Side-chain edits to a minibinder for a Spiroplasma DUF4065 protein

The starting design was a helical minibinder of 78 residues with no reliably modelled position on its target, a DUF4065 domain-containing protein from Spiroplasma. All structures and binding outcomes here were computed, not measured.

Target sequence: MKCKGIKIEDFLYLLLDENYKIQKKLEINNEEIFGMTNLQIQKLMYFIEGLFMAKFNKKIIKEKYKAWTYGPVLEELYFLLRKNGKSYIEKDNLENFNEIKIHEIEKKFTNEELEFIERVFIYFSKYSAFELVSLSHIEGPWKETKNNEEINNDKMLYYFQEKLNQIEQLI

Starting binder: QEFEEFFRELKDMFEAEGPELERLLRRMEEDPDISPEDEEKIKYFLKILKKVQSGEATEQELEGFFYALVEFLPRFRQ

Co-folded model of the target and the binder:
């Protein structure tokens, strides 16, 4: 399977930008724009990657997701985000975030791919981190992967092809 | 190492995600179509969540609570 070759950090920046834009569009009161927790980010990346694989027959990142107790995670990213100790990760808290960087990341995708990522993000962002953990546990390839082993790409593709058929009209 | 790291990570997760989990459980509790069985289970979850947040939950309670939540929560999104 081909891969876009997006760096994990760039995928993170893309999702944080999507979160900001969606909250701004929804006019979520005069209250603050909330970041995402580490666990929420891990699950959103997993579901977006899997559905992207199903839709475009391509991976976003080269790395594989590991089967942890909390469901699929990108181990390297988990420890990177935990290192800074913040409960919520926001784009405005990242030193190197800017519109030029986001634009450079977006240029690596077609418009169709970006629109799909946004629609999948909107669909799953309504779930809490615990709900996303639950979904990853009762469905799909995490369940068939030994703890702390890498989740197989073919199992992800198979599961997410079925998942996409179920939800494509809703996203 | 494995068991201590596991329970430490569960504790950290409930600490970080506890407020959102409480809000979710209370919203489910207020569902007019909730079964009496599910309503009692949610009340139990809220009680245990309080115990976890205060640091008073045993490792057995923490583990049991986690797996019970994972099994229970998907039923409300279908």
């Amino acid at each position: 399977m081909k891969c876009k070759g997006i760096k994990i950090e760039d995928f993170l920046y893309l999702l944080l930008d999507e979160n900001y834009k969606i909250q701004k569009k929804l006019e979520i009161n005069n209250e603050e724009i909330f970041g995402m927790t580490n666990l929420q980010i891990q699950k959103l990346m997993y579901f977006i990657e899997g559905l992207f694989m199903a839709k475009f027959n391509k991976k976003i990142i080269k790395e594989k997701y590991k089967a942890w107790t909390y469901g699929p995670v990108l181990e390297e990213l988990y420890f990177l985000l935990r290192k800074n100790g913040k409960s919520y990760i926001e784009k405005d808290n990242l030193e190197n975030f800017n519109e030029i960087k986001i634009h450079e990341i977006e240029k690596k995708f077609t418009n169709e791919e970006l629109e799909f990522i946004e629609r999948v993000f909107i669909y799953f962002s309504k779930y809490s981190a615990f709900e996303l953990v639950s979904l990853s546990h009762i469905e799909g390839p995490w369940k068939e992967t030994k703890n702390n082993e890498e989740i197989n790409n073919d199992k992800m593709l198979y599961y997410f092809q079925e998942k996409l058929n179920q939800i494509e009209q809703l996203i | 190492q494995e068991f201590e790291e596991f329970f430490r990570e569960l504790k950290d997760m409930f600490e970080a995600e506890g407020p959102e989990l409480e809000r979710l459980l209370r919203r489910m509790e207020e569902d007019p179509d909730i079964s009496p069985e599910d309503e009692e289970k949610i009340k139990y979850f809220l009680k245990i969540l309080k115990k976890v947040q205060s640091g008073e939950a045993t490792e057995q309670e923490l583990e049991g609570f986690f797996y019970a939540l994972v099994e229970f929560l998907p039923r409300f999104r279908q």

Each round edited the incumbent, the best design so far, and was judged against it. Residues belong to the binder unless marked as the target's.

Round 1 made F14W and L21F in the first helix, where neither residue had contacts that could be assigned. The pair was predicted to be deleterious. The binder's placement remained uncertain, leaving no structural explanation.

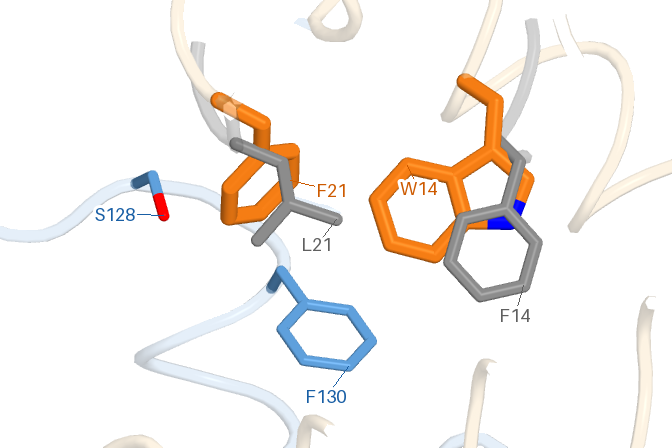
L21F and F14W near target S128 and F130, with old side chains in gray, new ones in orange and target residues in blue. Dashes in these pictures mark polar contacts in a single prediction; the text goes by what most predictions agree on, which may be fewer bonds.

Round 2 tried E9K and F14M on the same unsettled helix. This too was predicted to be deleterious, and the charge reversal and more flexible side chain brought no dependable pose.

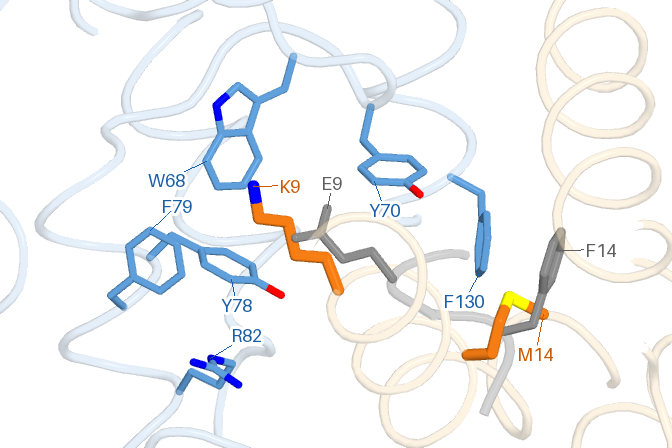
E9K and F14M with target W68, Y70, Y78, F79, R82 and F130.

Round 3 combined F14W with E17V, again at positions without known partners. The predicted effect was deleterious. With the interface still undefined, the starting design remained the incumbent.

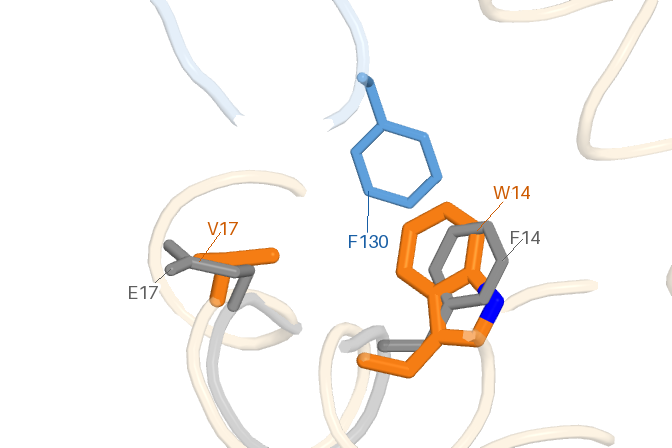
E17V and F14W near target F130, with the old binder laid onto the new pose.

Round 4 introduced F3P near the N-terminus and R77L in the third helix, neither old residue having an established contact. The edits were predicted to be beneficial and were kept. A credible pose emerged, with L77 against target Y127, E131 and L135, while P3 had no consistent partner. Leucine plausibly suited this largely nonpolar patch better than a charged arginine, although the proline may also have helped.

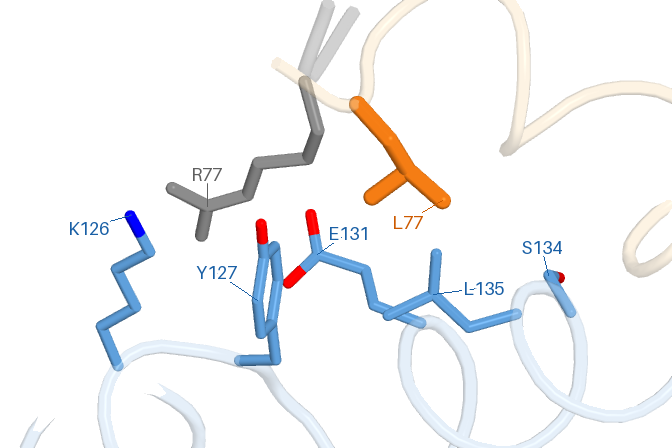
R77L with target K126, Y127, E131, S134 and L135.

Round 5 made E17Q and V70I. E17 had rested on target A129 and F130, and V70 on target V133, S134 and H137. Predicted to be beneficial, both edits entered the incumbent. Q17 hydrogen-bonded to the backbone of target A129, perhaps because an amide can donate a hydrogen bond where a carboxylate cannot. I70 gave up target H137 but retained the other contacts, including a backbone hydrogen bond to target S134, and P3 settled against target Y78.

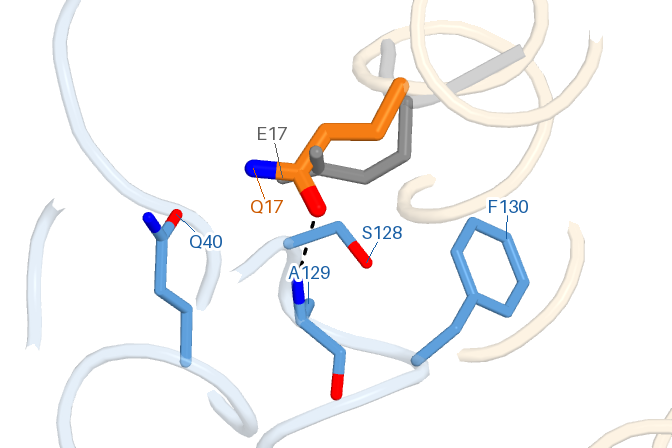
E17Q with target Q40, S128, A129 and F130, the old binder laid onto the new pose.

Round 6 paired Q1G with L10Y. The backbone of Q1 had hydrogen-bonded to target E75, and L10 had lain against target Y70. The result was predicted to be deleterious. Both contacts survived, but R8 and Q17 lost their bonds to the target backbone and D12 left target S87. The bulkier tyrosine may have nudged the first helix.

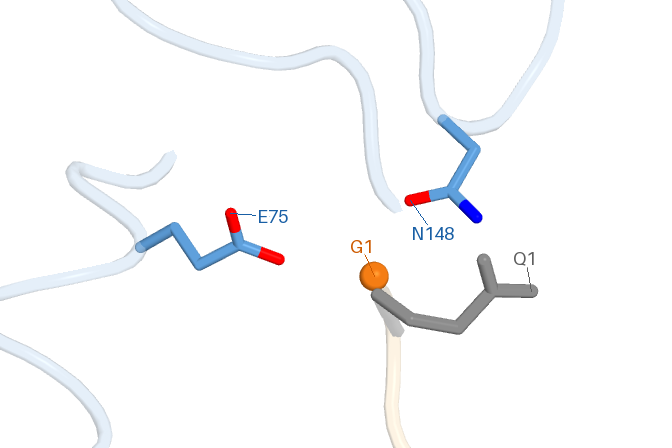
Q1G with target E75 and N148.

Round 7 made L10K and F14L, replacing residues that met target Y70 and F130, respectively. The prediction was strongly deleterious, and the binder could no longer be placed with confidence. Adding a charge beside one aromatic ring while reducing the packing on another probably undermined the nonpolar interface.

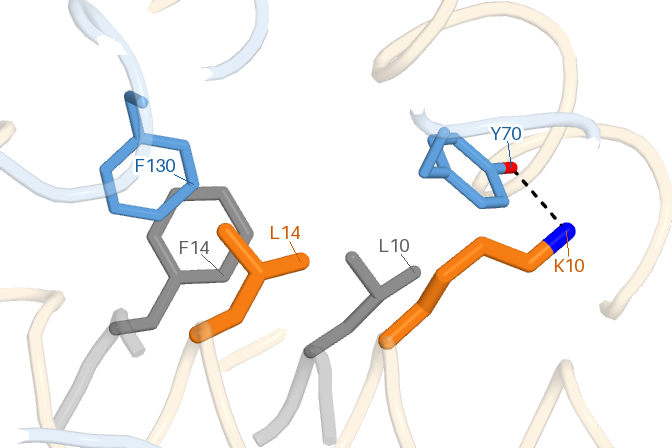
L10K and F14L with target Y70 and F130.

Round 8 tested M13L and E15G. M13 had touched target L39, A129 and F130, whereas E15 only grazed target S87. These edits were predicted to be deleterious. L13 no longer reached target L39, and G15 had no lasting contact. Glycine's low helix propensity may have contributed.

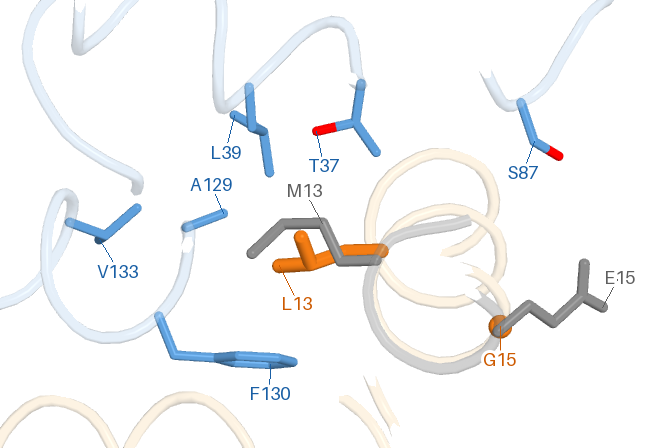
M13L and E15G with target T37, L39, S87, A129, F130 and V133.

Round 9 brought together Q1G, R8E, M13L and L69V. Q1 had bonded to target E75, M13 had met target L39, A129 and F130, and L69 had leaned on target F130. R8 had hydrogen-bonded to the backbone of target R82, close to that residue's positive charge. The set was predicted to be beneficial and was carried forward. G1 preserved the backbone bond, L13 contacted target T37, L39 and F130, V69 only brushed target F130, and E8 had no stable partner. Relief of charge repulsion was a plausible cause, though no edit was isolated. Q1G and M13L had both appeared in losing pairs, so their effects were either small or dependent on context.

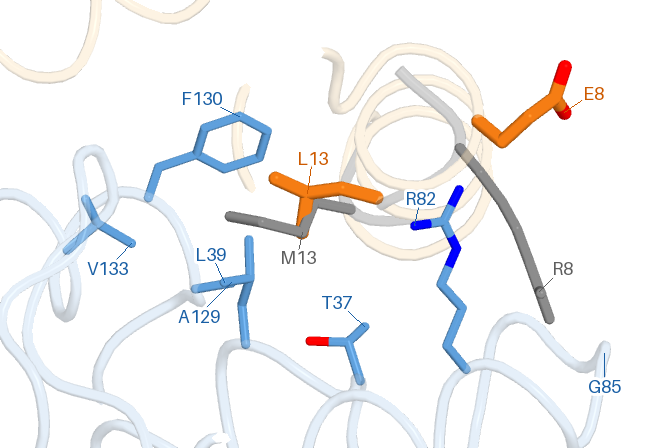
M13L and R8E with target T37, L39, R82, G85, A129, F130 and V133.

Round 10 made G1N and L21V, at residues contacting target E75 and F130, respectively. A large deleterious effect was predicted. Both contacts persisted and N1 also reached target N148, but E15 lost a hydrogen bond to target S87 and Q17 slid from target A129 to S128. Valine, shorter and less suited to helices, may have supported this end of the interface poorly.

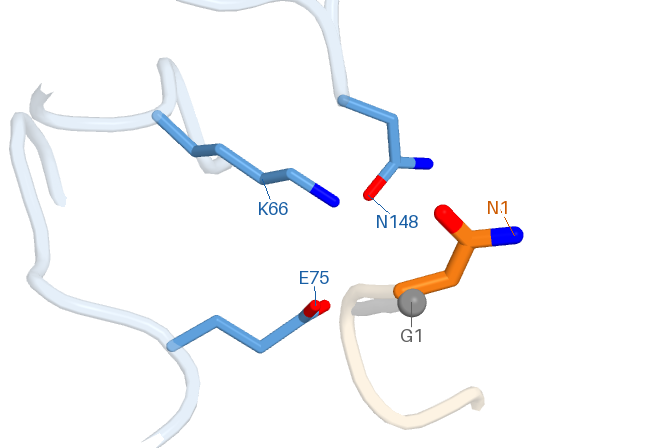
G1N with target K66, E75 and N148.

Round 11 tried E2V and E63L. E2 had lain against target W68 and T69 and hydrogen-bonded to target T69, N147 and N148, while E63 just reached target Y70. The pair was predicted to be strongly deleterious. Neither replacement held a contact, G1 lost target E75, and P3 left target W68 and F79. Valine cannot reproduce glutamate's side-chain hydrogen bonds, which probably loosened the N-terminus despite a new salt bridge from D12 to target R82.

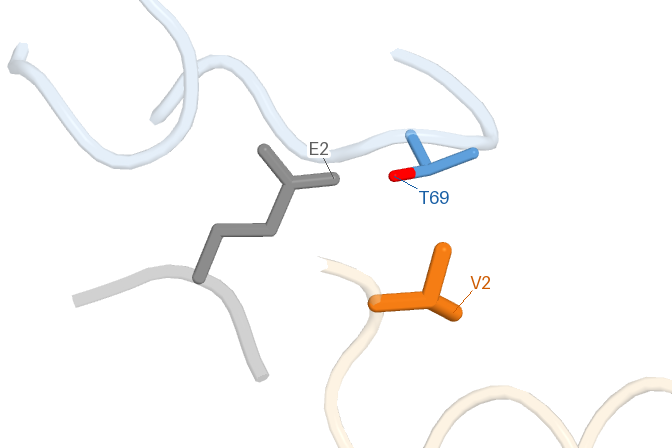
E2V near target T69, with the old binder laid onto the new pose.

Round 12 introduced F6H and P74A. F6 had sat among target W68, Y70 and Y78, and P74 against target S134 and I138. The edits were predicted to be beneficial and were adopted. H6 kept only target W68 and Y70, and A74 only target I138, while E9 exchanged its salt bridge with target R82 for packing on target L39. These contacts did not readily explain the gain, but removing a proline may have steadied the third helix.

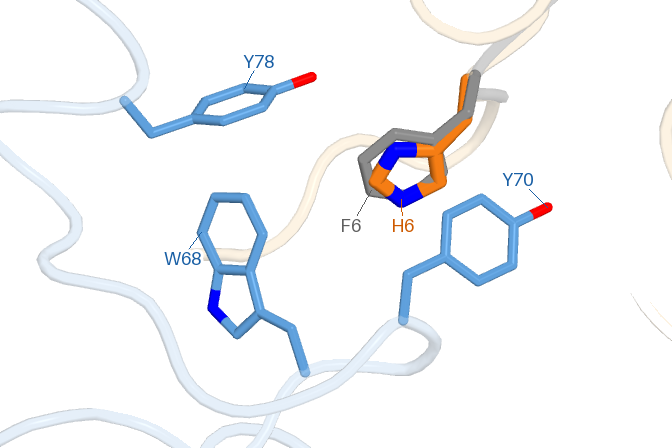
F6H with target W68, Y70 and Y78.

Round 13 made D33S and E56K at loop positions with no regular target contact. The change was predicted to be neutral and was not retained. Both new residues stayed off the interface, which probably explained the indifference, although E9 lost touch with target L39.

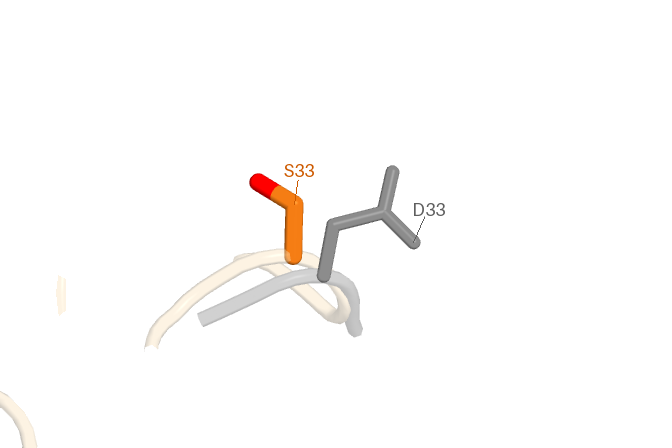
D33S, with no target residue close enough to be drawn.

Round 14 combined L10Y with T58S. L10 had rested on target Y70, and T58 had no steady partner. The predicted outcome was strongly deleterious. S58 remained uninvolved, whereas Y10 merely skimmed target T69, Y67 lost target Y70, and E9 lost target L39. As in round 6, tyrosine seemed to fit the leucine's space poorly.

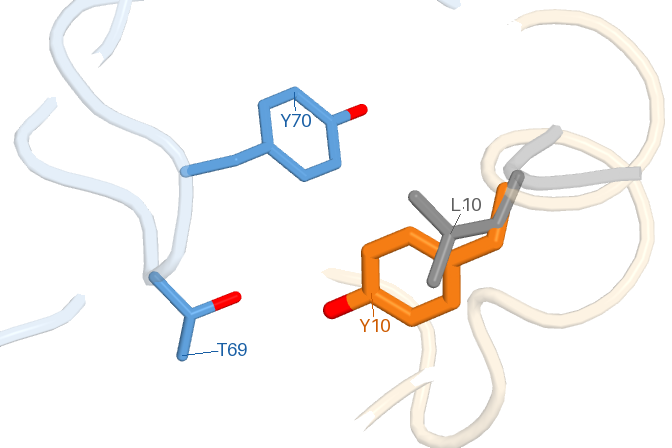
L10Y with target T69 and Y70.

Round 15 made E8D and L10D, replacing a glutamate without a fixed partner and the leucine on target Y70. This was predicted to be highly deleterious. D8 stayed free, while D10 met target W68 and Y70 and hydrogen-bonded to the backbone of target T69 and Y70. The pose shifted, however, costing G1 and E2 contacts. The new bonds probably failed to repay that loss and the burial of a carboxylate among aromatic rings.

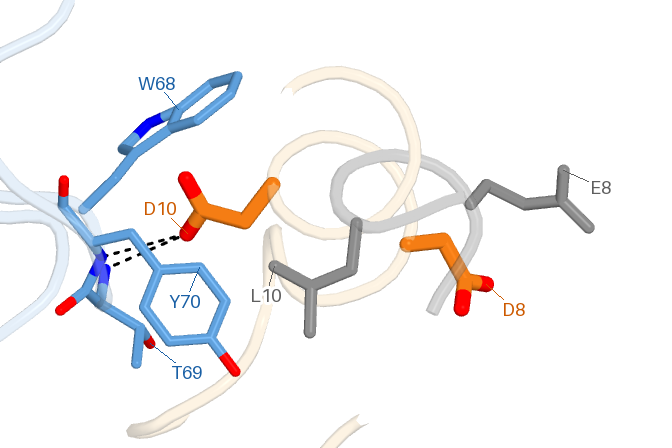
L10D and E8D with target W68, T69 and Y70, the old binder laid onto the new pose.

Round 16 tested E63K and L73A. E63 had lightly touched target Y70, and L73 had packed against target F130. The pair was predicted to be deleterious. K63 kept the marginal contact, but A73 only grazed target S134, and E9 and E20 lost target L39 and S128, respectively. Alanine was probably too short to cover target F130, even though V69 now leaned on it.

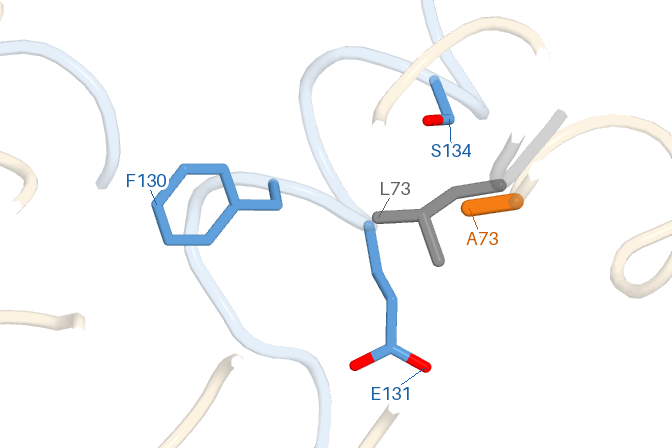
L73A with target F130, E131 and S134.

The best design was the incumbent from round 12, which had a confidently modelled interface and was predicted to bind far better than the start. It carried Q1G, F3P, F6H, R8E, M13L, E17Q, L69V, V70I, P74A and R77L.

Final binder: GEPEEHFEELKDLFEAQGPELERLLRRMEEDPDISPEDEEKIKYFLKILKKVQSGEATEQELEGFFYAVIEFLARFLQ

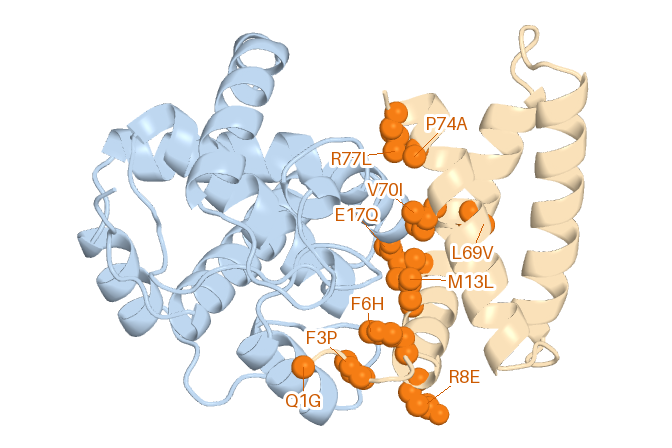
The final complex, with the target in pale blue, the binder in pale orange and side chains that differ from the start as orange spheres.

Because edits always came in groups, preferences at single positions remain inferences. The predictions favored nonpolar cover for target F130, supplied by L13, F14, L21, F66, I70 and L73, with L77 against target Y127, E131 and L135. Around target W68, Y70 and Y78 they favored leucine at position 10, supported by P3, H6, F66 and Y67. The preferred polar anchors were a glutamate at position 2 for target T69 and N147 and an amide at 17 for the backbone of target A129, while glycine sufficed at 1 for the backbone bond to target E75. On the same evidence, a designer should avoid charge or tyrosine at 10, smaller side chains at 14, 21 and 73, and a nonpolar residue at 2. More tentatively, the predictions also argued against positive charge at 8 or 77 and proline at 74.